# Editing an antibody Fv against a YbaB/EbfC family protein

The target is a YbaB/EbfC DNA-binding family protein from Micromonosporaceae.

Target sequence: MVDIDGGHVFDGISWDDADRTIDDWQAGFERRAAQARELAGRMEAITATACSRDRLVEVTVGRSGELTDLRLDEEIRQQPAARTAREILATIATARVALAGKVREAVEDTIGAESETGRAVLKGYPTGDEPA

Starting Fv, numbered sequentially along each chain: VH: EVQLVESGGGLVQPGRSLRLSCTASGFTFSNYIMDWVRQAPGKGLEWVAEIDLLLNYLHTEYAESVKGRFTISRDDSKSIVYLQMNSLRTEDTALYYCTRDTPAVSDGVYFYVMGVWGKGTTVTVSS VL: DIQMTQSPSSVSASVGDRVTITCRASQSIGSWLNWYQQKPGKAPKLLIYKASSLESGVPSRFSGSGSGTDFTLTISSLQPEDFASYFCQQDFTDTWTFGGGTKVEME

This is the structural model for those sequences.
């Protein structure tokens, strides 16, 4: 019996089986590459926003935990400046914990938190419950 | 696991004092704002006091009904919140709960809500 | 202080009924309104925060709506475990206040 696509069976392995195996292997690499690309995109755009308990302070931090936006309600004029400064610092801390949670979610949704790369990424974003 | 256990309640006469304690476990105590909330028998909930000691800056707030008579304090080394209740009145009779914030998110903004409650300790003020 | 007026004070209902509880603030509080459930002899349990967001583990039959001064908690199909008291609470300011509560009891 002659295969119509010109292939011959050698050593018990058909050319069709070899091609299907290579296609499966290539699809696996392409899927993992797409997941890594998605994570990189999420990481570039990632931000976290938090507000203070009294709602007078709102903070946004970027990918590195850097302050990118700060909004203050006019009611801050009715309190000592030291309180406002403390609330800003505390709200930045809250936003950074939130950022870490968002990074964890992005890793879990893409490359997995248990992968070597996933664990390495998460190491750079400690949570608020980690040792001080 | 996160736990709040109140103690120090009892029966006292009007005009006397009582100190409540709330022992916290299962979380980094110094990172959280703590509150007291009370519930009179058969009545609704009433917030009493709040203490915040973030970044070593003390902030307290009190309900008007207790201002000047009650003092909230905390000992972060022991993970305990206290409520010192002076000049007690019959209307202070209630079950007193200790509460802690829990993180929440809505519309992409992170904040805290009152999500962790203890079992409460009963204070009865009567002659 | 911001006064929170809750109605009704009690509701008699049967399993499967739709229950609606309202809460009105004496001034605008945006969406800074929480709902709690309290069963007899137990501490309150957070159900809904910021008017409409469900706390983790809360069944989807619970929903909240409203903003400004008027807020509503709805239980779409009452279950046996939902017989309890429900409280609204504003956290718009540092001086939190609660509604008077609504007791949902079996008819």
């Amino acid at each position: 019996m002659v295969d119509i696509d010109g292939g011959h069976v050698f050593d018990g392995i058909s050319w069709d089986d070899a091609d299907r195996t290579i296609d499966d292997w290539q699809a696996g690499f392409e899927r993992r590459a797409a997941q890594a690309r998605e994570l990189a995109g999420r990481m570039e755009a990632i931000t976290a926003t938090a507000c203070s308990r009294d709602r007078l302070v709102e903070v946004t931090v970027g990918r590195s935990g850097e302050l990118t936006d700060l909004r203050l309600d006019e009611e801050i004029r009715q309190q000592p400046a030291a309180r406002t400064a403390r609330e800003i610092l505390a709200t930045i801390a809250t936003a950074r914990v939130a950022l870490a949670g968002k990074v964890r979610e992005a890793v879990e949704d893409t490359i997995g938190a248990e992968s070597e790369t996933g664990r390495a990424v998460l190491k750079g974003y400690p949570t608020g419950d980690e040792p001080a | 696991e996160v736990q709040l256990v109140e103690s120090g309640g009892g029966l006292v006469q009007p005009g006397r004092s009582l100190r409540l304690s709330c022992t916290a476990s299962g979380f980094t105590f110094s990172n959280y704002i703590m509150d007291w909330v009370r519930q009179a028998p058969g009545k609704g909930l009433e917030w009493v006091a709040e203490i915040d000691l973030l970044l070593n800056y003390l902030h307290t707030e009190y309900a008007e009904s207790v201002k000047g008579r009650f003092t909230i304090s905390r000992d972060d080394s022991k993970s305990i919140v206290y409520l010192q209740m002076n000049s007690l009145r019959t209307e202070d009779t209630a079950l007193y709960y200790c509460t802690r914030d829990t993180p929440a998110v809505s519309d992409g903004v992170y904040f805290y809500v009152m999500g962790v409650w203890g079992k409460g300790t009963t204070v009865t003020v009567s002659s | 202080d911001i006064q929170m007026t809750q109605s009704p004070s009690s509701v008699s209902a049967s399993v499967g009924d739709r229950v609606t509880i309202t809460c009105r603030a004496s001034q605008s509080i945006g969406s800074w309104l929480n709902w709690y459930q309290q069963k007899p002899g137990k501490a309150p349990k957070l159900l809904i925060y910021k008017a409409s967001s469900l706390e983790s583990g809360v069944p989807s039959r619970f929903s909240g709506s409203g903003s400004g001064t008027d807020f509503t908690l709805t239980i779409s199909s009452l279950q046996p475990e939902d017989f309890a008291s429900y409280f609204c609470q504003q956290d718009f300011t540092d001086t939190w206040t609660f509604g008077g509560g609504t007791k949902v009891e079996m008819e």

Every structure here is a prediction, and every effect on binding is computed from those models rather than measured.

## Heavy Y57K with light W32E

Heavy Y57, in CDR-H2, lies against target R86, while light W32, in CDR-L1, rests on target C51 and R55. The mutant ranks far lower than the starting design, which remains the baseline. The calculation cannot place it reliably, so its contacts are unknown. Trading broad aromatic surfaces for charges probably costs packing, but either edit could be responsible.

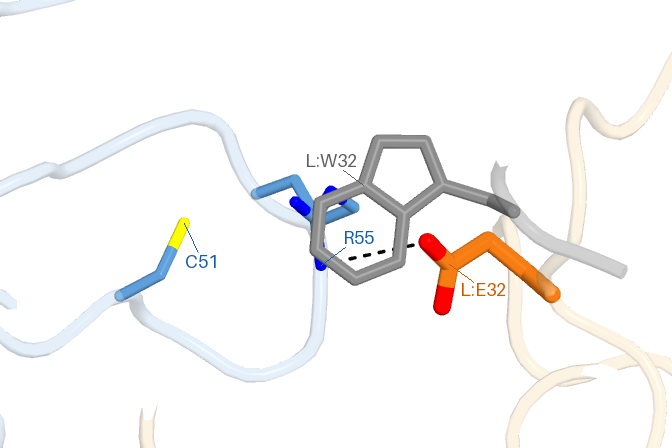
Light W32E beside target C51 and R55, with the old side chain gray, the new one orange and target residues blue. Each close-up shows one of several predicted models, with close polar atoms joined by dashes; the text counts only contacts that most of the models share.

## Heavy H59F with light W32M/D91N

Heavy H59, in CDR-H2, grazes target R83 and R86. Light W32 covers target C51 and R55, and light D91, in CDR-L3, holds that same arginine through a salt bridge and a backbone hydrogen bond. The calculation strongly disfavors this mutant and gives no dependable binding geometry. Removing both a ring and a negative charge plausibly leaves target R55 poorly supported.

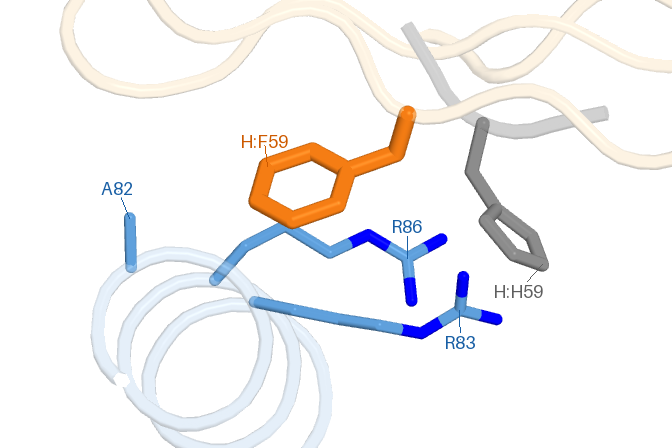
Heavy H59F near target A82, R83 and R86.

## Heavy Y110P with light W32A

Heavy Y110, in CDR-H3, pairs its backbone with target strand residues T49 and C51 and contacts target A50 and A98. Light W32 sits against target C51 and R55. Together, the edits are predicted to be severely damaging, and the arrangement of the complex becomes uncertain. Proline lacks the amide hydrogen used in strand pairing, and alanine cannot fill the space of tryptophan, so both may contribute.

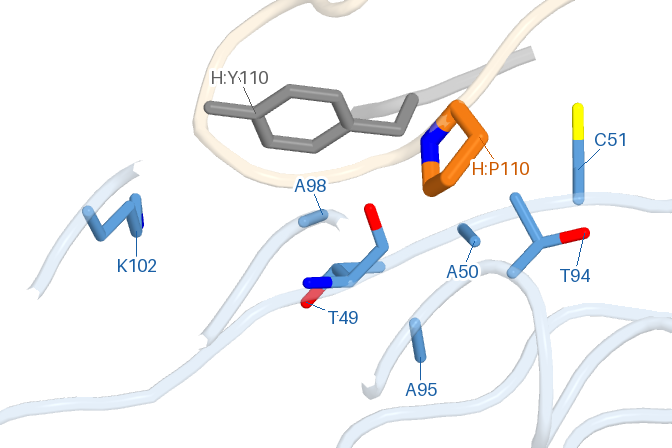
Heavy Y110P, overlaid on the baseline's pose, with target T49, A50, C51 and A98.

## Heavy Y57Q with light F92Y

Heavy Y57 leans on target R86, and light F92, in CDR-L3, only brushes target D54 and R55. This mutant ranks higher, and both edits enter the baseline. Heavy Q57 keeps just a faint contact with target R86, while light Y92 skims target R53, D54 and R55. These contacts do not explain the gain, but they suggest that heavy position 57 needs no aromatic ring.

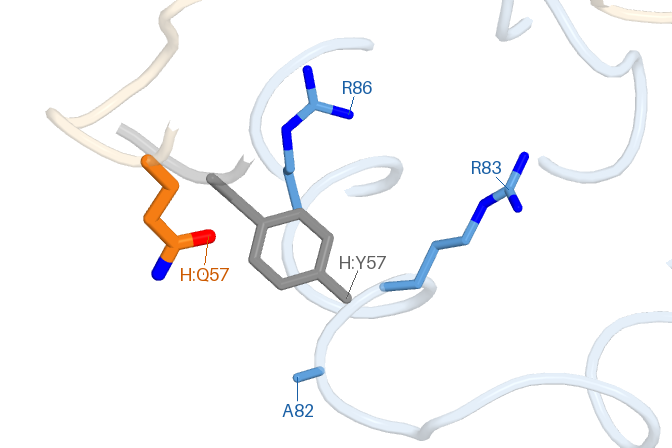
Heavy Y57Q alongside target A82, R83 and R86.

## Heavy N31L

Heavy N31, in CDR-H1, lies just within reach of target loop residues G128 and D129. Leucine here is expected to hurt badly, and no trustworthy placement emerges. A hydrophobic side chain may be a poor neighbor for the target aspartate, although so slight a contact hardly accounts for so large a loss.

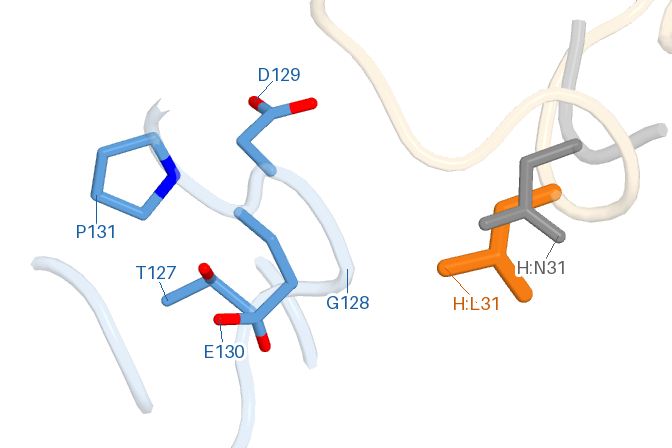
Heavy N31L next to the target segment from T127 to P131.

## Heavy I33E/G108L/Y112E

Heavy I33, in CDR-H1, flanks target R53. In CDR-H3, heavy G108 grazes target T49, and heavy Y112 rests on target helix residue T94. The combination is predicted to destabilize the complex greatly, leaving its geometry unresolved. The glutamates may bury charge where packing is needed, or leucine may restrict a loop that relies on glycine's flexibility. The effects cannot be separated.

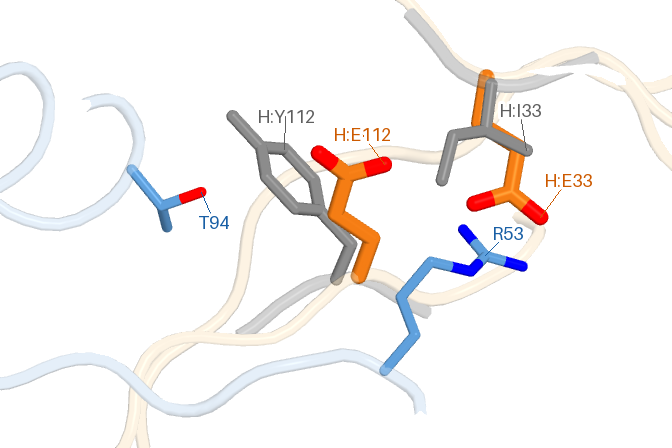
Heavy Y112E and I33E, superimposed on the baseline's pose, with target R53 and T94.

## Light Y92K

Light Y92 makes only glancing contact with target loop residues R53, D54 and R55. Lysine is favored by the calculation and is carried forward. It touches the same residues just as weakly, so direct contacts offer no explanation. One possibility is a longer-range attraction to nearby acidic groups, such as target D54.

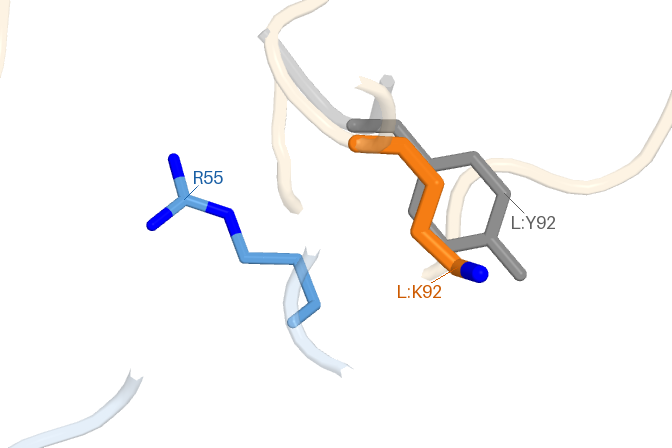
Light Y92K beside target R55.

## Heavy L55F/Y110F

Heavy L55, in CDR-H2, meets target helix residue L89. Heavy Y110 pairs with the target strand and, in this baseline, contacts target A50, A98 and K102. The edits are predicted to be tolerated, but bring no gain and are not kept. Both phenylalanines preserve the earlier contacts, including the backbone hydrogen bonds to target T49 and C51. The hydroxyl of heavy Y110 therefore appears dispensable.

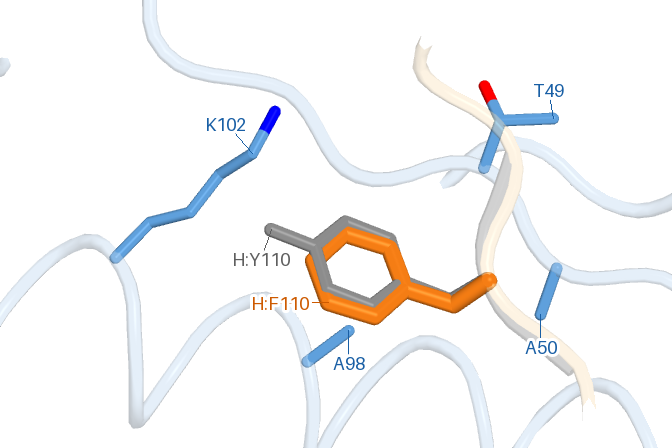
Heavy Y110F among target T49, A50, A98 and K102.

## Heavy L55G with light K92F

Heavy L55 makes a hydrophobic contact with target L89, while light K92 skirts target R53, D54 and R55. The mutant ranks far below the baseline. Heavy G55 has no consistent contact, and light F92 only brushes target D54 and R55. Heavy L54 also leaves target A90 and heavy Y110 leaves target K102, although heavy Y112 gains a hydrogen bond to target T94. Lost helix packing is a likely cause, but giving up the lysine may add to it.

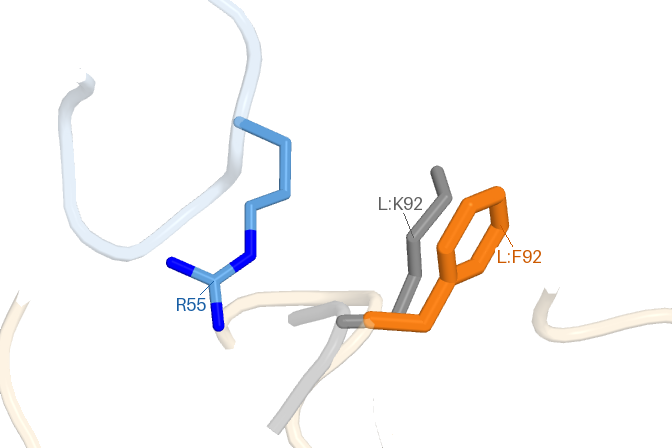
Light K92F near target R55.

## Light D94L

Light D94, in CDR-L3, forms a salt bridge with target helix residue R83. With leucine, the ranking is essentially unchanged, and the baseline keeps aspartate. Light L94 settles against target R53 and D54, so new packing may compensate for the missing charge pair.

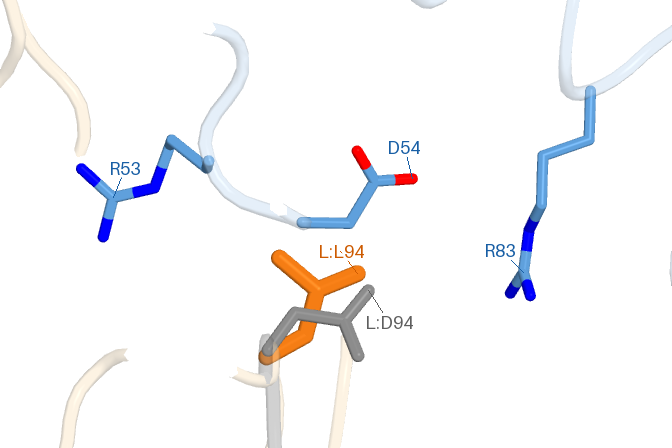
Light D94L with target R53, D54 and R83.

## Heavy Y32R

Heavy Y32, in CDR-H1, hydrogen-bonds to target D129. The calculation is indifferent to this edit, which is not retained. Despite its complementary charge, heavy R32 scarcely reaches the aspartate. Light D94 gains a backbone hydrogen bond to target R53, but the salt bridges from heavy E61 to target R83 and from heavy D101 to target R53 disappear, as does the contact of heavy L54 with target A90. It is unclear from these shifts why the ranking holds.

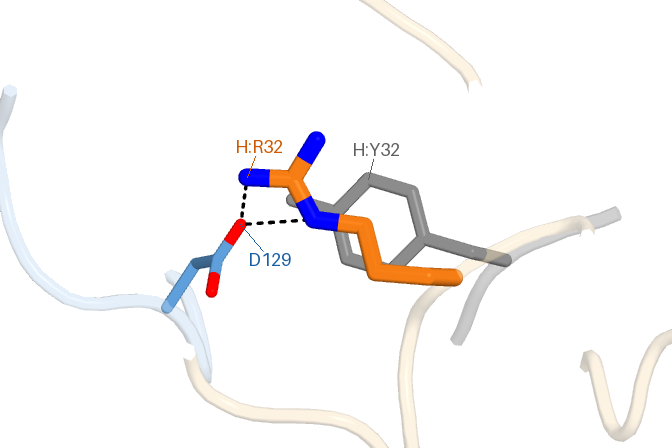
Heavy Y32R next to target D129.

## Heavy V109S

Heavy V109, in CDR-H3, lies across target strand residues T49, A50 and C51. Serine is predicted to be highly damaging. It makes only marginal contact with those residues and target E58, and nearby heavy F111 loses its hold on target C51. Valine is hydrophobic and favors extended backbones, so it probably both covers the strand and positions its own loop. Because the edit stands alone, the loss can be assigned to this position.

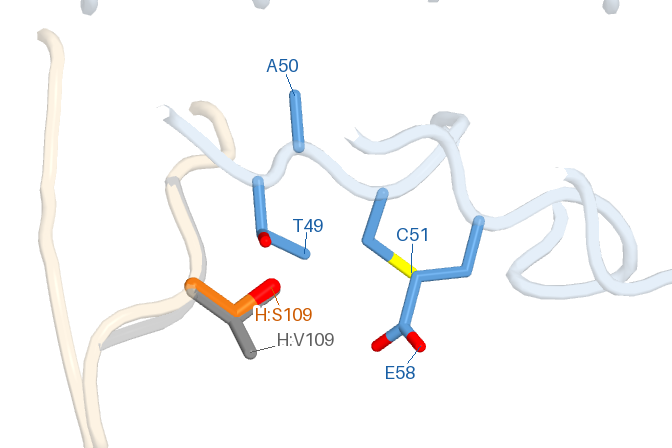
Heavy V109S beside target T49, A50, C51 and E58.

## Heavy F111W with light D94W

Heavy F111, in CDR-H3, contacts target C51, and light D94 pairs with target R83. The mutant ranks about level with the baseline, which stays in place. Heavy W111 now rests on target R55. Light W94 contacts target R53, D54 and E87, with a backbone hydrogen bond to that arginine, and heavy N31 meets target G128. Meanwhile, heavy I33 and D101 lose their interactions with target R53, and heavy Y32 loses its bond to target D129. The gains and losses seem to cancel.

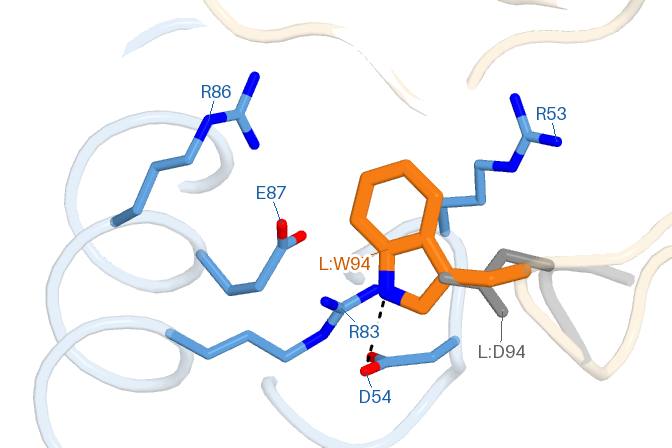
Light D94W among target R53, D54, R83, R86 and E87.

## Heavy H59Y with light W32F

In the current baseline, heavy H59 lies against target R86, and light W32 against target C51 and R55. This pair is strongly disfavored, and the model cannot settle on a binding mode. Phenylalanine may be too small to replace the indole, or tyrosine may crowd the histidine's site. Every mutant that alters light W32 ranks far lower, which points to that residue, though each also carries another edit.

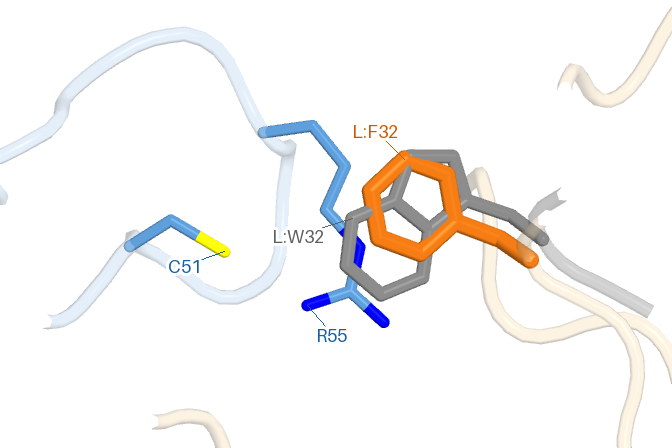
Light W32F with target C51 and R55.

## Heavy L55W

Heavy L55 touches the target helix at L89. Tryptophan is expected neither to help nor to hurt, so leucine stays. The larger ring spreads over target L89, A90 and A93, but heavy D52 loses its salt bridge to target R86, and heavy L54 loses contact with target A90. Extra bulk apparently exchanges one set of interactions for another.

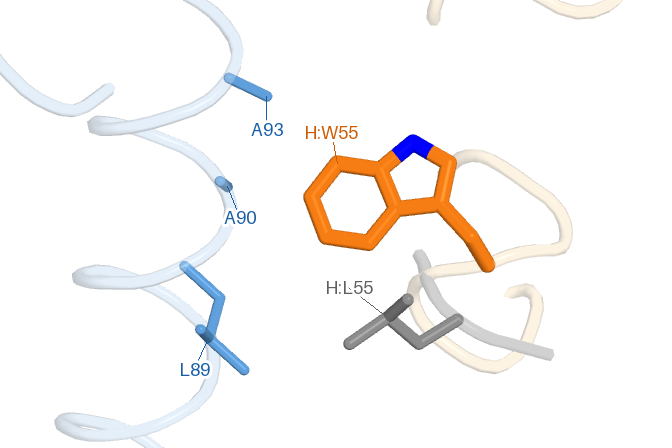
Heavy L55W alongside target L89, A90 and A93.

## Heavy D35S with light G30K/K92Y

Heavy D35, in CDR-H1, forms a salt bridge with target R53. Light G30, in CDR-L1, has no lasting contact, and light K92 grazes target R53, D54 and R55. The combination is predicted to be advantageous and becomes the baseline.

Light K30 now forms a salt bridge with target D73. Light Y92 hydrogen-bonds to that aspartate and lies against target L56, D73 and E75, while heavy S35 only brushes target R53. New hydrogen bonds involving the backbone join light T93 to target D54 and heavy Y112 to target R55. Heavy L55 replaces heavy L54 against target A90, and the hydrogen bonds from heavy Y32 to target D129 and from light D91 to target R55 are lost.

Engaging the acidic patch around target D73 probably outweighs the losses, although no single edit can take the credit. Tyrosine at light position 92 ranks below lysine in the earlier setting, so its value may depend on its neighbors.

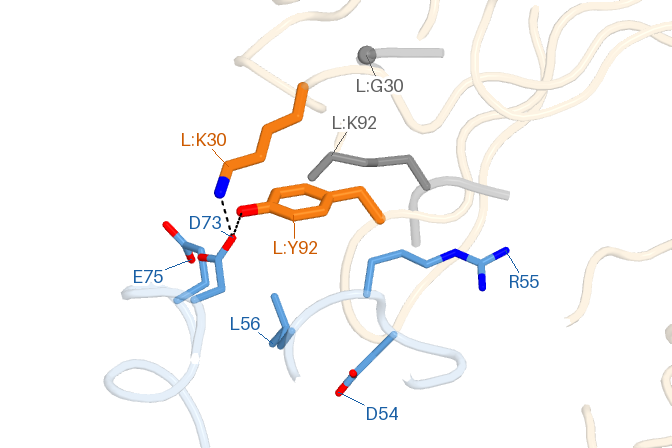
Light K92Y and G30K with target D54, R55, L56, D73 and E75.

## Heavy D52R

Heavy D52, in CDR-H2, makes a salt bridge with target R86. Reversing its charge is predicted to destabilize the complex, and the edit is dropped. Heavy R52 pairs with target E87 but also presses against the positive target R53. Heavy L55 leaves target L89, heavy H59 leaves target R86, and light D94 approaches the like-charged target D54. Target R55 regains its backbone hydrogen bond with light D91 and loses the one with heavy Y112. Repulsion and weaker helix packing likely outweigh the new salt bridge.

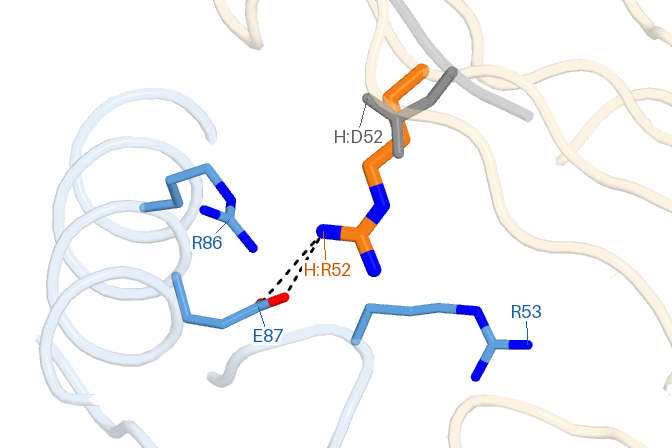
Heavy D52R near target R53, R86 and E87.

## The resulting design

The best design carries heavy D35S/Y57Q and light G30K/F92Y relative to the start. It ranks far higher than the starting Fv, and its interface is predicted with confidence.

Its sequence: VH: EVQLVESGGGLVQPGRSLRLSCTASGFTFSNYIMSWVRQAPGKGLEWVAEIDLLLNQLHTEYAESVKGRFTISRDDSKSIVYLQMNSLRTEDTALYYCTRDTPAVSDGVYFYVMGVWGKGTTVTVSS VL: DIQMTQSPSSVSASVGDRVTITCRASQSIKSWLNWYQQKPGKAPKLLIYKASSLESGVPSRFSGSGSGTDFTLTISSLQPEDFASYFCQQDYTDTWTFGGGTKVEME

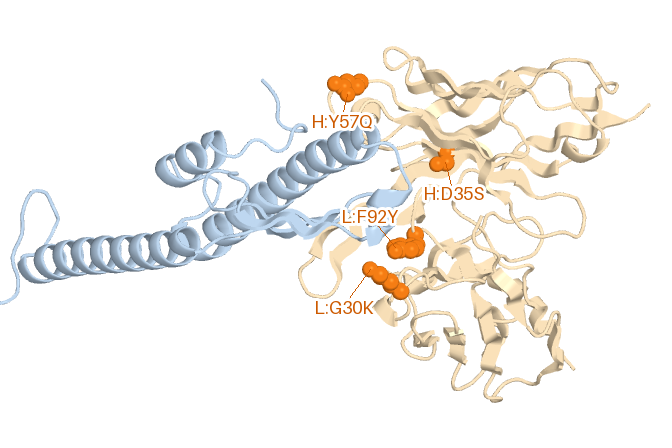
The whole final complex, with the target pale blue, the binder pale orange and side chains that differ from the start as orange spheres.

## What this target wants from a binder

The predictions favor a CDR-H3 that pairs its backbone with the target strand at T49 and C51 and covers it with nonpolar side chains. Heavy V109 has the clearest individual support. Heavy positions 110 to 112 supply aromatic packing, with phenylalanine tolerated at 110 and tryptophan at 111.

Around the target's arginines, the models favor acidic partners backed by packing. Target R53 is held by heavy E50 and D101, with heavy I33 and light W96 alongside. Target R55 meets light D91 and W32, target R86 meets heavy D52 and H59, and target R83 pairs with heavy E61. Some acids appear replaceable, including heavy D35 and light D94.

Elsewhere, the calculation favors a hydrophobic residue of at least leucine's size at heavy position 55, against target L89, and polar asparagine at heavy position 31, near target D129. The best design also reaches the acidic patch at target D73 and E75 through light K30 and Y92.

The predictions argue against serine at heavy position 109, leucine at heavy position 31 and arginine at heavy position 52. On the less direct evidence of combined edits, they also discourage replacing light W32, putting proline in the strand-pairing segment, or reducing heavy L55 to glycine. Larger aromatic side chains at heavy positions 55 and 111 or light position 94 bring no predicted gain in binding.